# Antibody substitutions against a Chromobacterium S1 motif domain-containing protein

Target sequence: MPGPWQRESVKDGIRLNADVLSIRQTGLLVNQVPMMRLELKVWQDGFSRELTIEQLIDLGNMPRAGEKVEIMVDRHDPSRASYLRLAPAGDAPATRFP

Starting antibody Fv, numbered sequentially along each chain: VH: QVQLVQSGAEVKKPGASVKVSCKASGYTFTDYLIHWVRQAPGQGLEWIGYIDPDDGDTYYNQKFKNRVTMTRDTSTSTAYMELSRLRSEDTAVYYCARGPLWSDWAPRAMNIWGQGTTLTVSS VL: DIQMTQSPSSLSASVGDRVTITCKASQSVTKGSTSYLNWYQQKPGKAPKLLIYAASNLLSGVPSRFSGSGSGTDFTLTISPVQAEDFATYYCQQGLSDSLTFGAGTKLELK

Structure prediction before any mutation:
Amino acid sequence: MPGPWQRESVKDGIRLNADVLSIRQTGLLVNQVPMMRLELKVWQDGFSRELTIEQLIDLGNMPRAGEKVEIMVDRHDPSRASYLRLAPAGDAPATRFP
Amino acid sequence: QVQLVQSGAEVKKPGASVKVSCKASGYTFTDYLIHWVRQAPGQGLEWIGYIDPDDGDTYYNQKFKNRVTMTRDTSTSTAYMELSRLRSEDTAVYYCARGPLWSDWAPRAMNIWGQGTTLTVSS
Amino acid sequence: DIQMTQSPSSLSASVGDRVTITCKASQSVTKGSTSYLNWYQQKPGKAPKLLIYAASNLLSGVPSRFSGSGSGTDFTLTISPVQAEDFATYYCQQGLSDSLTFGAGTKLELK
Repeated sequence: MPGPWQRESVKDGIRLNADVLSIRQTGLLVNQVPMMRLELKVWQDGFSRELTIEQLIDLGNMPRAGEKVEIMVDRHDPSRASYLRLAPAGDAPATRFP
Repeated sequence: QVQLVQSGAEVKKPGASVKVSCKASGYTFTDYLIHWVRQAPGQGLEWIGYIDPDDGDTYYNQKFKNRVTMTRDTSTSTAYMELSRLRSEDTAVYYCARGPLWSDWAPRAMNIWGQGTTLTVSS
Repeated sequence: DIQMTQSPSSLSASVGDRVTITCKASQSVTKGSTSYLNWYQQKPGKAPKLLIYAASNLLSGVPSRFSGSGSGTDFTLTISPVQAEDFATYYCQQGLSDSLTFGAGTKLELK
């Protein structure tokens, strides 16, 4: 059985970095895992776009506003994305700007 | 570091063909389109086409459609552009450039460019 | 194809000036709220460098003295104040149609 973080997850996609602009609970819980609403600033090649997602996020993998994260963006529909994890520390240009 | 490194300058006679290479490094080659753009001496930029390195799909400017072939080798992260039946008017610097897959994300802007390959076509 | 007309073809400016370069498309390059219009800078012997995407979005790392505006068919690149390193040729490019096209360029020269 897929875990809550795998429900509706993007499987065929491109891994990108994003900044968490805001995050809040929606009030929905599934198996004690909260549905979170994230507003993200997503970076590709120095371009940015704001994206809002809702996703069940395990408490052990919970990001905060202001943090840098990795997401998976659907190859065919870039409005669909999944939060993966906090981004590794570092200022690699390829993660924000080429 | 993200970069595109192109093959060296070419000198060709009219009627010949040329194949320019563009080696990508520092990123996942199949996650971005590769565009080809040329610039004749003293002139502006002219878009030739693009290739999606993931599936090899291409789209060509109609001006070049019968003479251009774009390919790639994912094992070497290298894109190629071949232009056939060369004329003196094909004398130009040829650039490869990387752009996003999705047009609605970033309106087919090209942020990373190769250094250019000079082609001279003369009798 | 969508034709892109830039004006002026060249202009002279001093460091500190405000300059404006225009770009006109033969048909609208705006779809919904997104304008498919990009601006590049090119110095002699170098590849073009992207400055602005989607008409008004400054690429990360590009100085804030560059700005873009416009929609539909009429677009403007503004440099204020001009710096010594800004003398170059500037190109607009539309990305709405399947076949991309560039303007002919505007050369910015030191007065």

All structures and binding effects here are computed from a model of the interface, not measured.

## The heavy-chain loops

Heavy-chain Asp31 rests against target Ile14 and forms a salt bridge with Arg75. What is the predicted binding consequence of D31Y?

Result: None. The starting design remains the reference, the best design so far. Tyrosine keeps the Ile14 contact but loses the salt bridge, which seems dispensable here.

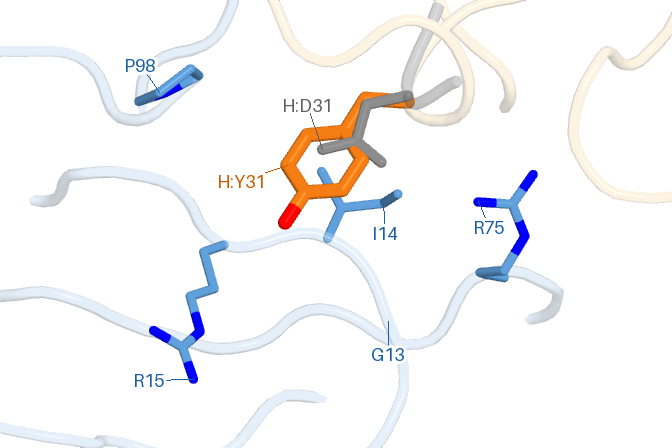
Heavy-chain D31Y near target Ile14, Arg15 and Arg75, with the old side chain gray, the new one orange and target residues blue. The close-ups each come from a single predicted structure, whose polar contacts are dashed; only those that persist from model to model count as bonds in the text.

Heavy-chain Trp105 lies against target Leu16, Val42, Arg49 and Pro78. How does W105D affect recognition of the target?

Result: Predicted recognition suffers. Aspartate forms a salt bridge with Arg49 but loses the other three partners. A charge pair apparently cannot replace broad nonpolar packing.

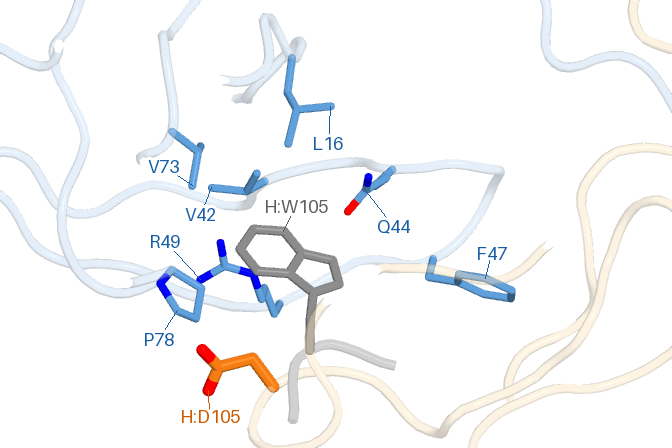
Heavy-chain W105D with target Leu16, Val42, Arg49 and Pro78.

The backbone of heavy-chain Thr30 hydrogen-bonds to target Arg75. Does the T30Y mutant hold the target more tightly?

Result: Seemingly not; its modelled grip stays similar. The bond persists, presumably because it does not depend on the side chain.

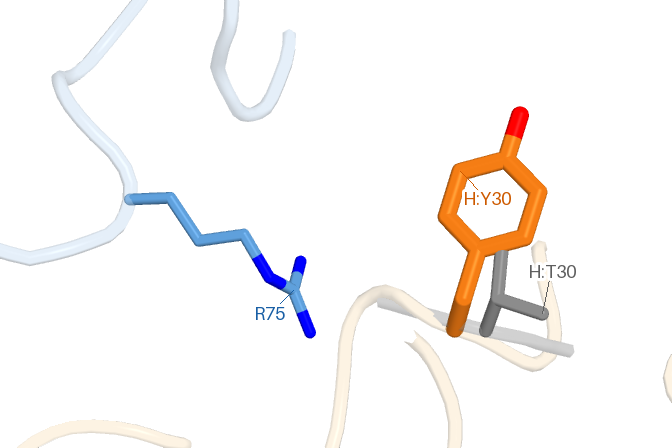
Heavy-chain T30Y beside target Arg75.

Heavy-chain Ala109 touches target Phe47. Which word describes the expected effect of A109M on binding?

Result: None. Methionine reaches target Asp45 as well. Around Phe47, heavy-chain Pro107 gains contact while heavy-chain Pro100 and light-chain Leu50 lose it, suggesting that the extra bulk merely redistributes packing.

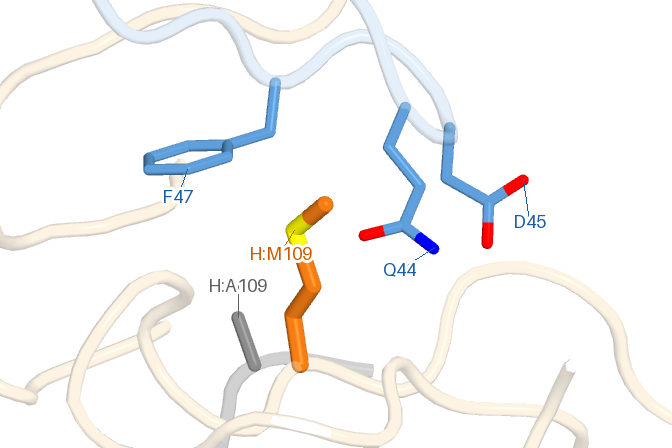
Heavy-chain A109M with target Gln44, Asp45 and Phe47.

What happens to recognition when heavy-chain W105N puts a neutral amide in place of the ring spanning target Leu16, Val42, Arg49 and Pro78?

Result: Recognition is predicted to suffer. Asparagine only grazes Arg49. Since both charged and neutral replacements fall short, losing the large hydrophobic ring is the likely cause.

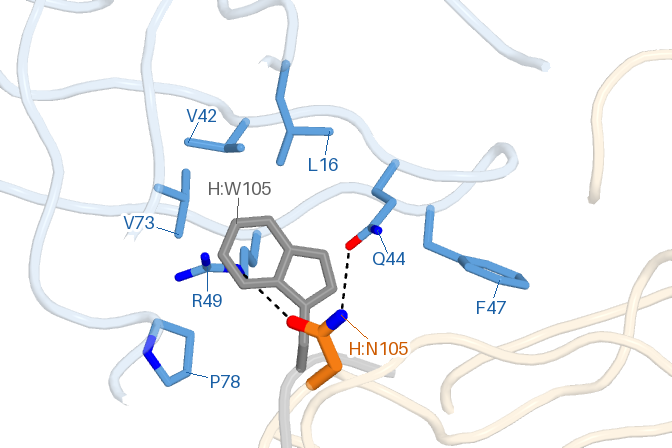
Heavy-chain W105N with target Leu16, Val42, Arg49 and Pro78.

Heavy-chain Tyr32 sits against target Gln44. Does Y32L tighten the antibody's hold?

Result: Seemingly not; the computed hold is much the same. Leucine touches target Gln44 and Asp45, while heavy-chain Asp31 loses its salt bridge. An aliphatic side chain appears adequate in this background.

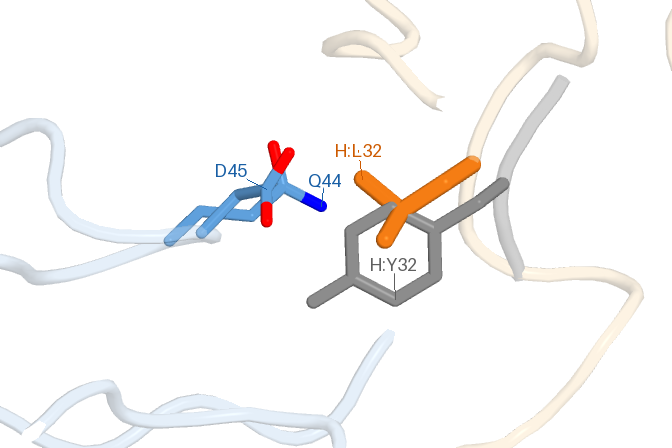
Heavy-chain Y32L beside target Gln44 and Asp45.

Heavy-chain Leu101 contacts target Ile14 and Arg75. What is the predicted consequence of L101I?

Result: Improvement. This mutant becomes the reference. Isoleucine keeps both partners, and neighbouring heavy-chain Trp102 gains a hydrogen bond to the backbone of target Asp74. Branching closer to the main chain may settle the loop more favorably while preserving its hydrophobic character.

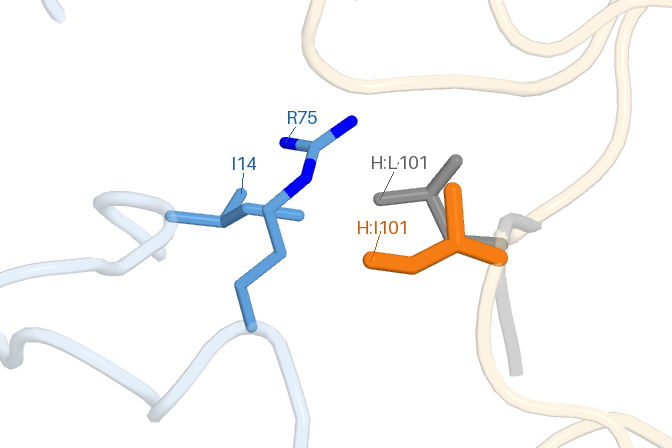
Heavy-chain L101I with target Ile14 and Arg75.

Heavy-chain Asp31 meets target Ile14 and Arg75, while heavy-chain Asn111 touches target Phe47 and hydrogen-bonds to the Asp45 backbone. How do D31Y and N111D together affect recognition?

Result: Predicted recognition improves, and both substitutions join L101I in the reference. Tyr31 keeps the Ile14 contact, hydrogen-bonds to the backbone of target Arg15, and bonds through its own backbone to target Gln44. Heavy-chain Tyr32 gains a hydrogen bond to Asp45.

Asp111 still touches Phe47 but brings a like charge near Asp45, a cost the new bonds may outweigh. Neither substitution can take sole credit, since D31Y alone was neutral in the starting design.

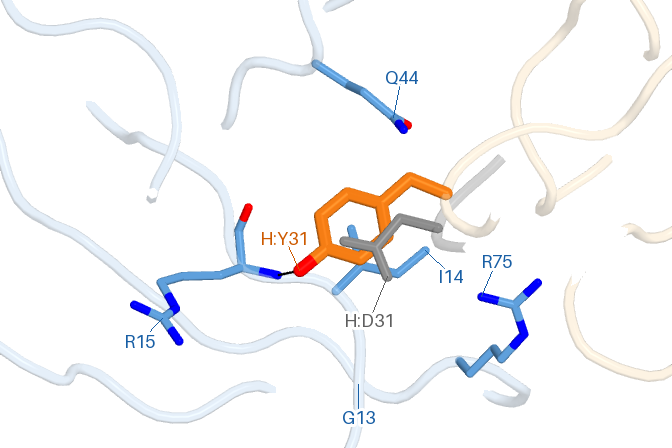
Heavy-chain D31Y with target Ile14, Arg15, Gln44 and Arg75.

Heavy-chain Tyr31 now engages target Ile14, Arg15 and Gln44, and heavy-chain Ile101 leans on target Arg75. Does the Y31D plus I101L mutant hold on more tightly?

Result: Seemingly not; its modelled grip loosens. Although Leu101 touches Ile14, the Arg15 bond disappears, as does the bond from heavy-chain Trp102 to target Asp74. Only N111D remains, so the reference's advantage appears to need Tyr31, Ile101 or both.

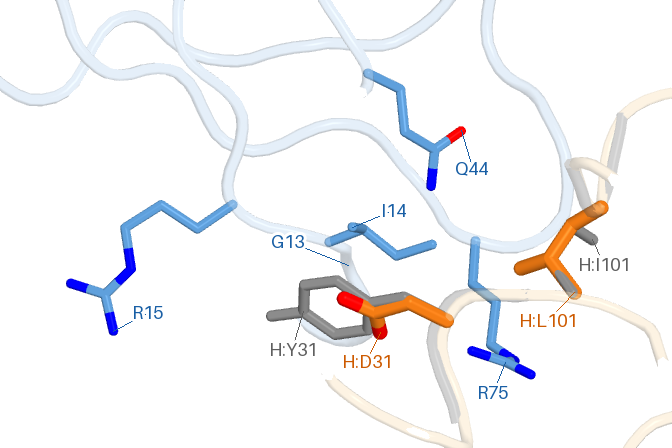
Heavy-chain Y31D and I101L with target Ile14, Arg15, Gln44 and Arg75.

Heavy-chain Thr30 bonds through its backbone to target Arg75, and its neighbour Tyr31 meets target Ile14, Arg15 and Gln44. Which word sums up the predicted effect of T30P with Y31A?

Result: Decline. Both positions keep the bonds made by their own backbones, and Ala31 still touches Ile14, but the Arg15 bond is gone. That loss is a plausible cause, though proline could also constrain the loop unfavorably.

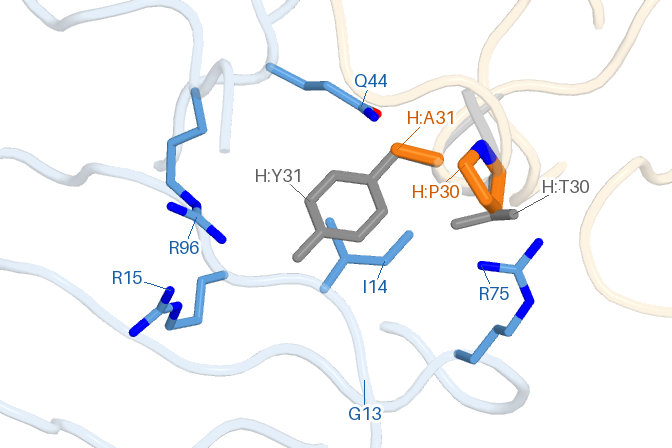
Heavy-chain T30P and Y31A with target Ile14, Arg15, Gln44 and Arg75.

Heavy-chain Gly99, in CDR-H3, makes no lasting contact with the target. What does G99S do to recognition?

Result: Computed recognition improves, and G99S is carried into the reference. Serine makes no lasting contact either, so contacts do not explain the gain. Replacing a flexible glycine might help the loop hold its binding shape.

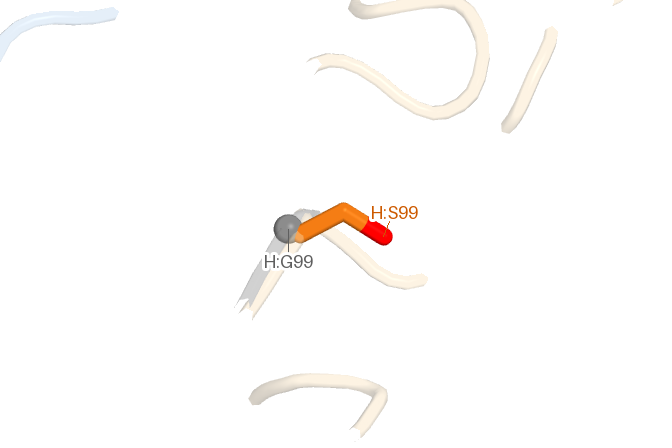
Heavy-chain G99S, with no target residue close enough to be drawn.

Heavy-chain Asp104 only brushes target Arg49 and Pro78. Does the D104E mutant grip more firmly?

Result: Seemingly not; its predicted grip stays similar, and the reference is unchanged. The longer glutamate rests on Pro78, its backbone bonds to Arg49, and heavy-chain Trp105 shifts its packing. These extra contacts apparently bring no net benefit.

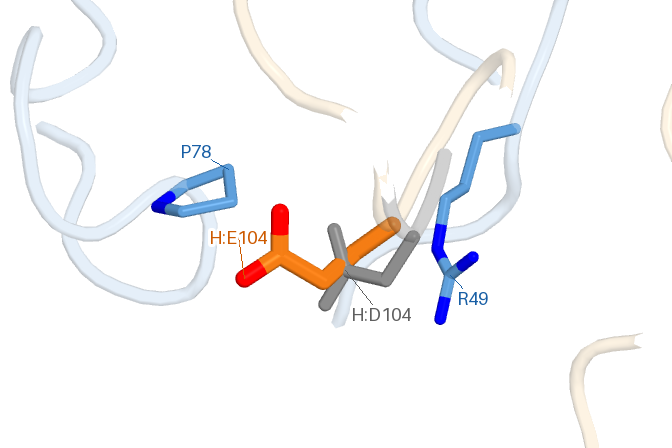
Heavy-chain D104E beside target Arg49 and Pro78.

## Both chains around target Phe47

Heavy-chain Pro100 lies against target Phe47. What is the expected binding consequence of P100N?

Result: Decline, and a large one. Asparagine loses Phe47 and scarcely reaches target Gln44, while the backbone hydrogen bond between light-chain Ser60 and target Gly46 disappears. Proline probably supplies both a nonpolar face for the aromatic ring and a loop shape that keeps both chains engaged.

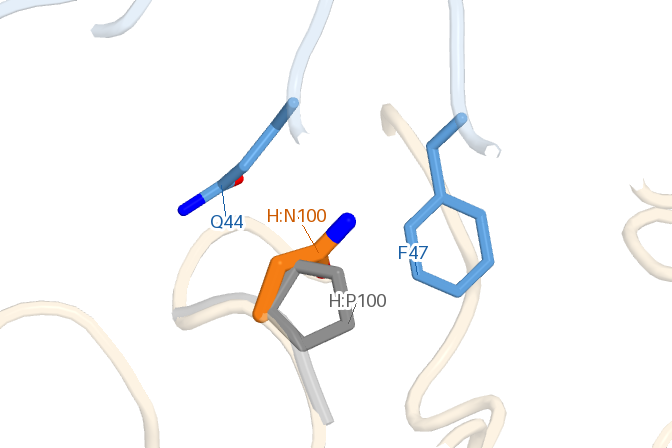
Heavy-chain P100N with target Gln44 and Phe47.

Light-chain Tyr53, a framework residue, touches target Phe47 and hydrogen-bonds to the Ser48 backbone. How does Y53N affect recognition?

Result: Modelled recognition suffers. Asparagine still meets Phe47 but loses the Ser48 bond, probably for lack of reach. Light-chain Leu59 also leaves target Gly46 and Phe47, and light-chain Ser60 loses its Gly46 bond, suggesting that tyrosine supports this whole patch.

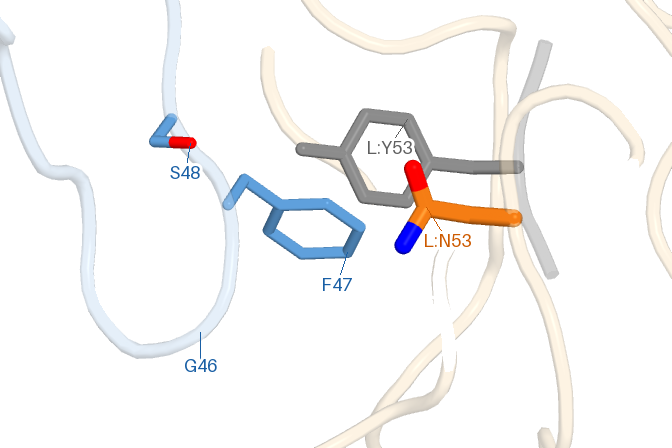
Light-chain Y53N with target Gly46, Phe47 and Ser48.

## Heavy-chain partners of target Asp45 and Arg75

Heavy-chain Tyr32 touches target Gln44 and hydrogen-bonds to Asp45, while heavy-chain Asp54, in CDR-H2, forms a salt bridge with target Arg75. Does Y32R with D54Y give a tighter hold?

Result: Seemingly not; the predicted grip loosens greatly. Arg32 gains a salt bridge with Asp45. Tyr54 touches Arg75 and hydrogen-bonds to target Asp12, but the charge pair with Arg75 is lost, and light-chain Ser60 parts from target Gly46. The losses seem to outweigh the gains, though either substitution could be responsible.

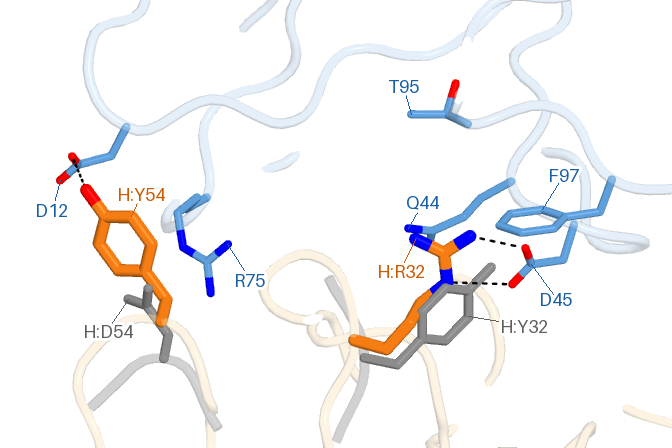
Heavy-chain Y32R and D54Y with target Asp12, Gln44, Asp45 and Arg75.

Heavy-chain Asp52 also pairs with target Arg75. Which word describes the predicted effect of D52E combined with heavy-chain Y32R, at the position facing target Gln44 and Asp45?

Result: Decline, by a wide margin. Arg32 again pairs with Asp45, but Glu52 has no stable target contact despite keeping its charge, so side-chain length may matter. Light-chain Ser60 again leaves target Gly46. Y32R is common to both steep declines, but each mutant also loses an Arg75 salt bridge, leaving the cause unresolved.

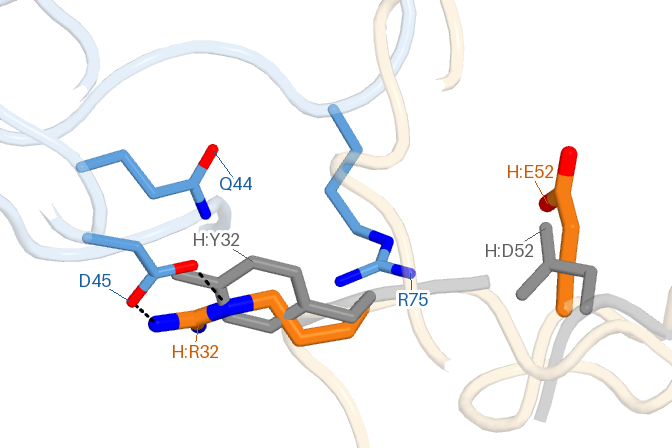
Heavy-chain Y32R and D52E with target Gln44, Asp45 and Arg75.

## The light-chain patch and CDR-H2

Light-chain Leu59, in CDR-L2, covers target Gly46 and Phe47. What does L59D mean for recognition?

Result: Recognition is expected to suffer. Aspartate makes no persistent contact, and light-chain Tyr53 and Ser60 lose their hydrogen bonds to the target backbone. A short, charged side chain is probably a poor match for this nonpolar surface.

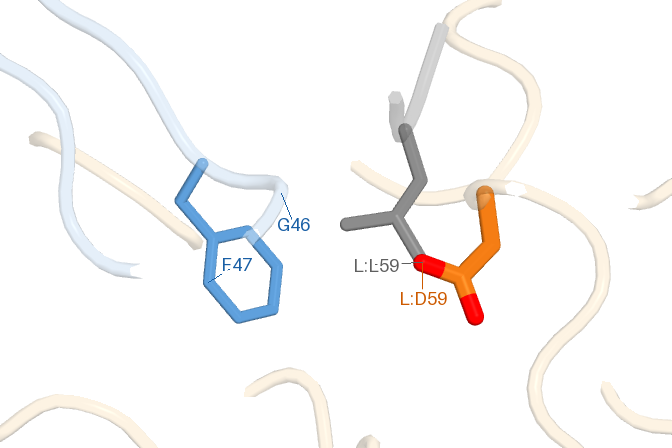
Light-chain L59D beside target Gly46 and Phe47.

Heavy-chain Asp54 pairs with target Arg75, and light-chain Tyr53 engages target Phe47 and Ser48. Does a mutant with heavy-chain D54G and light-chain Y53H hold on more tightly?

Result: Seemingly not; its computed grip loosens. Gly54 hardly reaches Arg75, and His53 keeps Phe47 without the Ser48 bond. Light-chain Leu50 and Leu59 also lose their packing. Two separate patches are disturbed, and either could account for the decline.

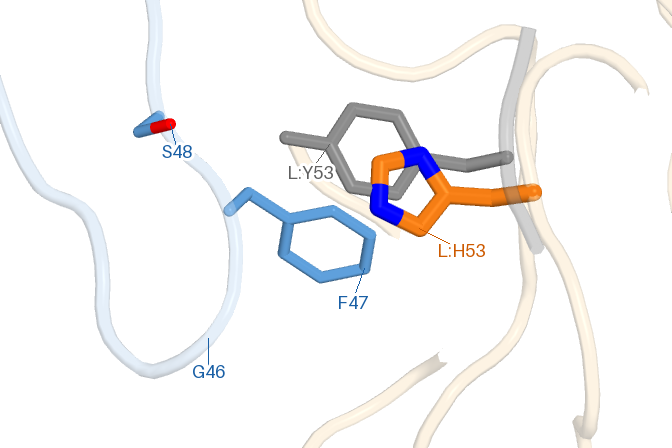
Light-chain Y53H with target Gly46, Phe47 and Ser48.

## The whole interface

The best design overall carries heavy-chain D31Y, G99S, L101I and N111D, with the light chain unchanged. It is predicted to bind far better than the starting design, and its interface is modelled with confidence.

Final sequence: VH: QVQLVQSGAEVKKPGASVKVSCKASGYTFTYYLIHWVRQAPGQGLEWIGYIDPDDGDTYYNQKFKNRVTMTRDTSTSTAYMELSRLRSEDTAVYYCARSPIWSDWAPRAMDIWGQGTTLTVSS VL: DIQMTQSPSSLSASVGDRVTITCKASQSVTKGSTSYLNWYQQKPGKAPKLLIYAASNLLSGVPSRFSGSGSGTDFTLTISPVQAEDFATYYCQQGLSDSLTFGAGTKLELK

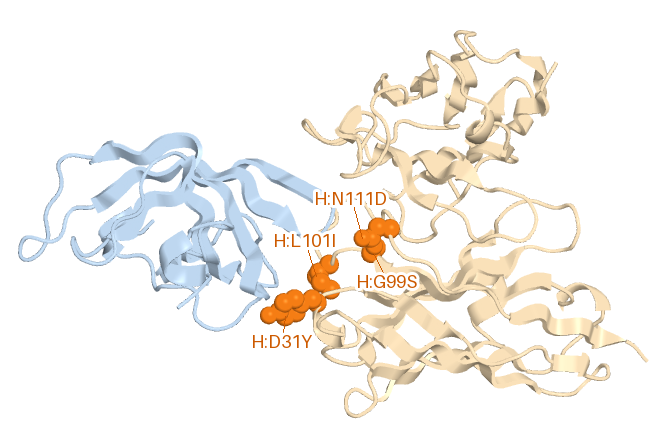
The final complex, with the target pale blue, the antibody pale orange and side chains that differ from the start as orange spheres.

The predictions favor hydrophobic CDR-H3 side chains over target Ile14, Leu16, Val42, Val73 and Pro78: isoleucine at heavy-chain position 101 and tryptophan at 105, alongside the extensively engaged but never varied Trp102. They also favor heavy-chain Ser99 within that loop, and Tyr31 reaching the target backbone when accompanied by Ile101 and Asp111.

Around target Phe47, they favor a shell of rings and nonpolar side chains, notably heavy-chain Pro100 and light-chain Tyr53 and Leu59. In the preferred model, target Arg75 pairs with short acids at heavy-chain positions 52 and 54, while target Asp45 meets heavy-chain Arg98 and Tyr32.

The predictions argue against small polar or charged replacements for heavy-chain Pro100 and Trp105 or light-chain Tyr53 and Leu59. On the evidence of paired substitutions only, they also caution against arginine at heavy-chain position 32 and against disturbing the aspartates that face target Arg75.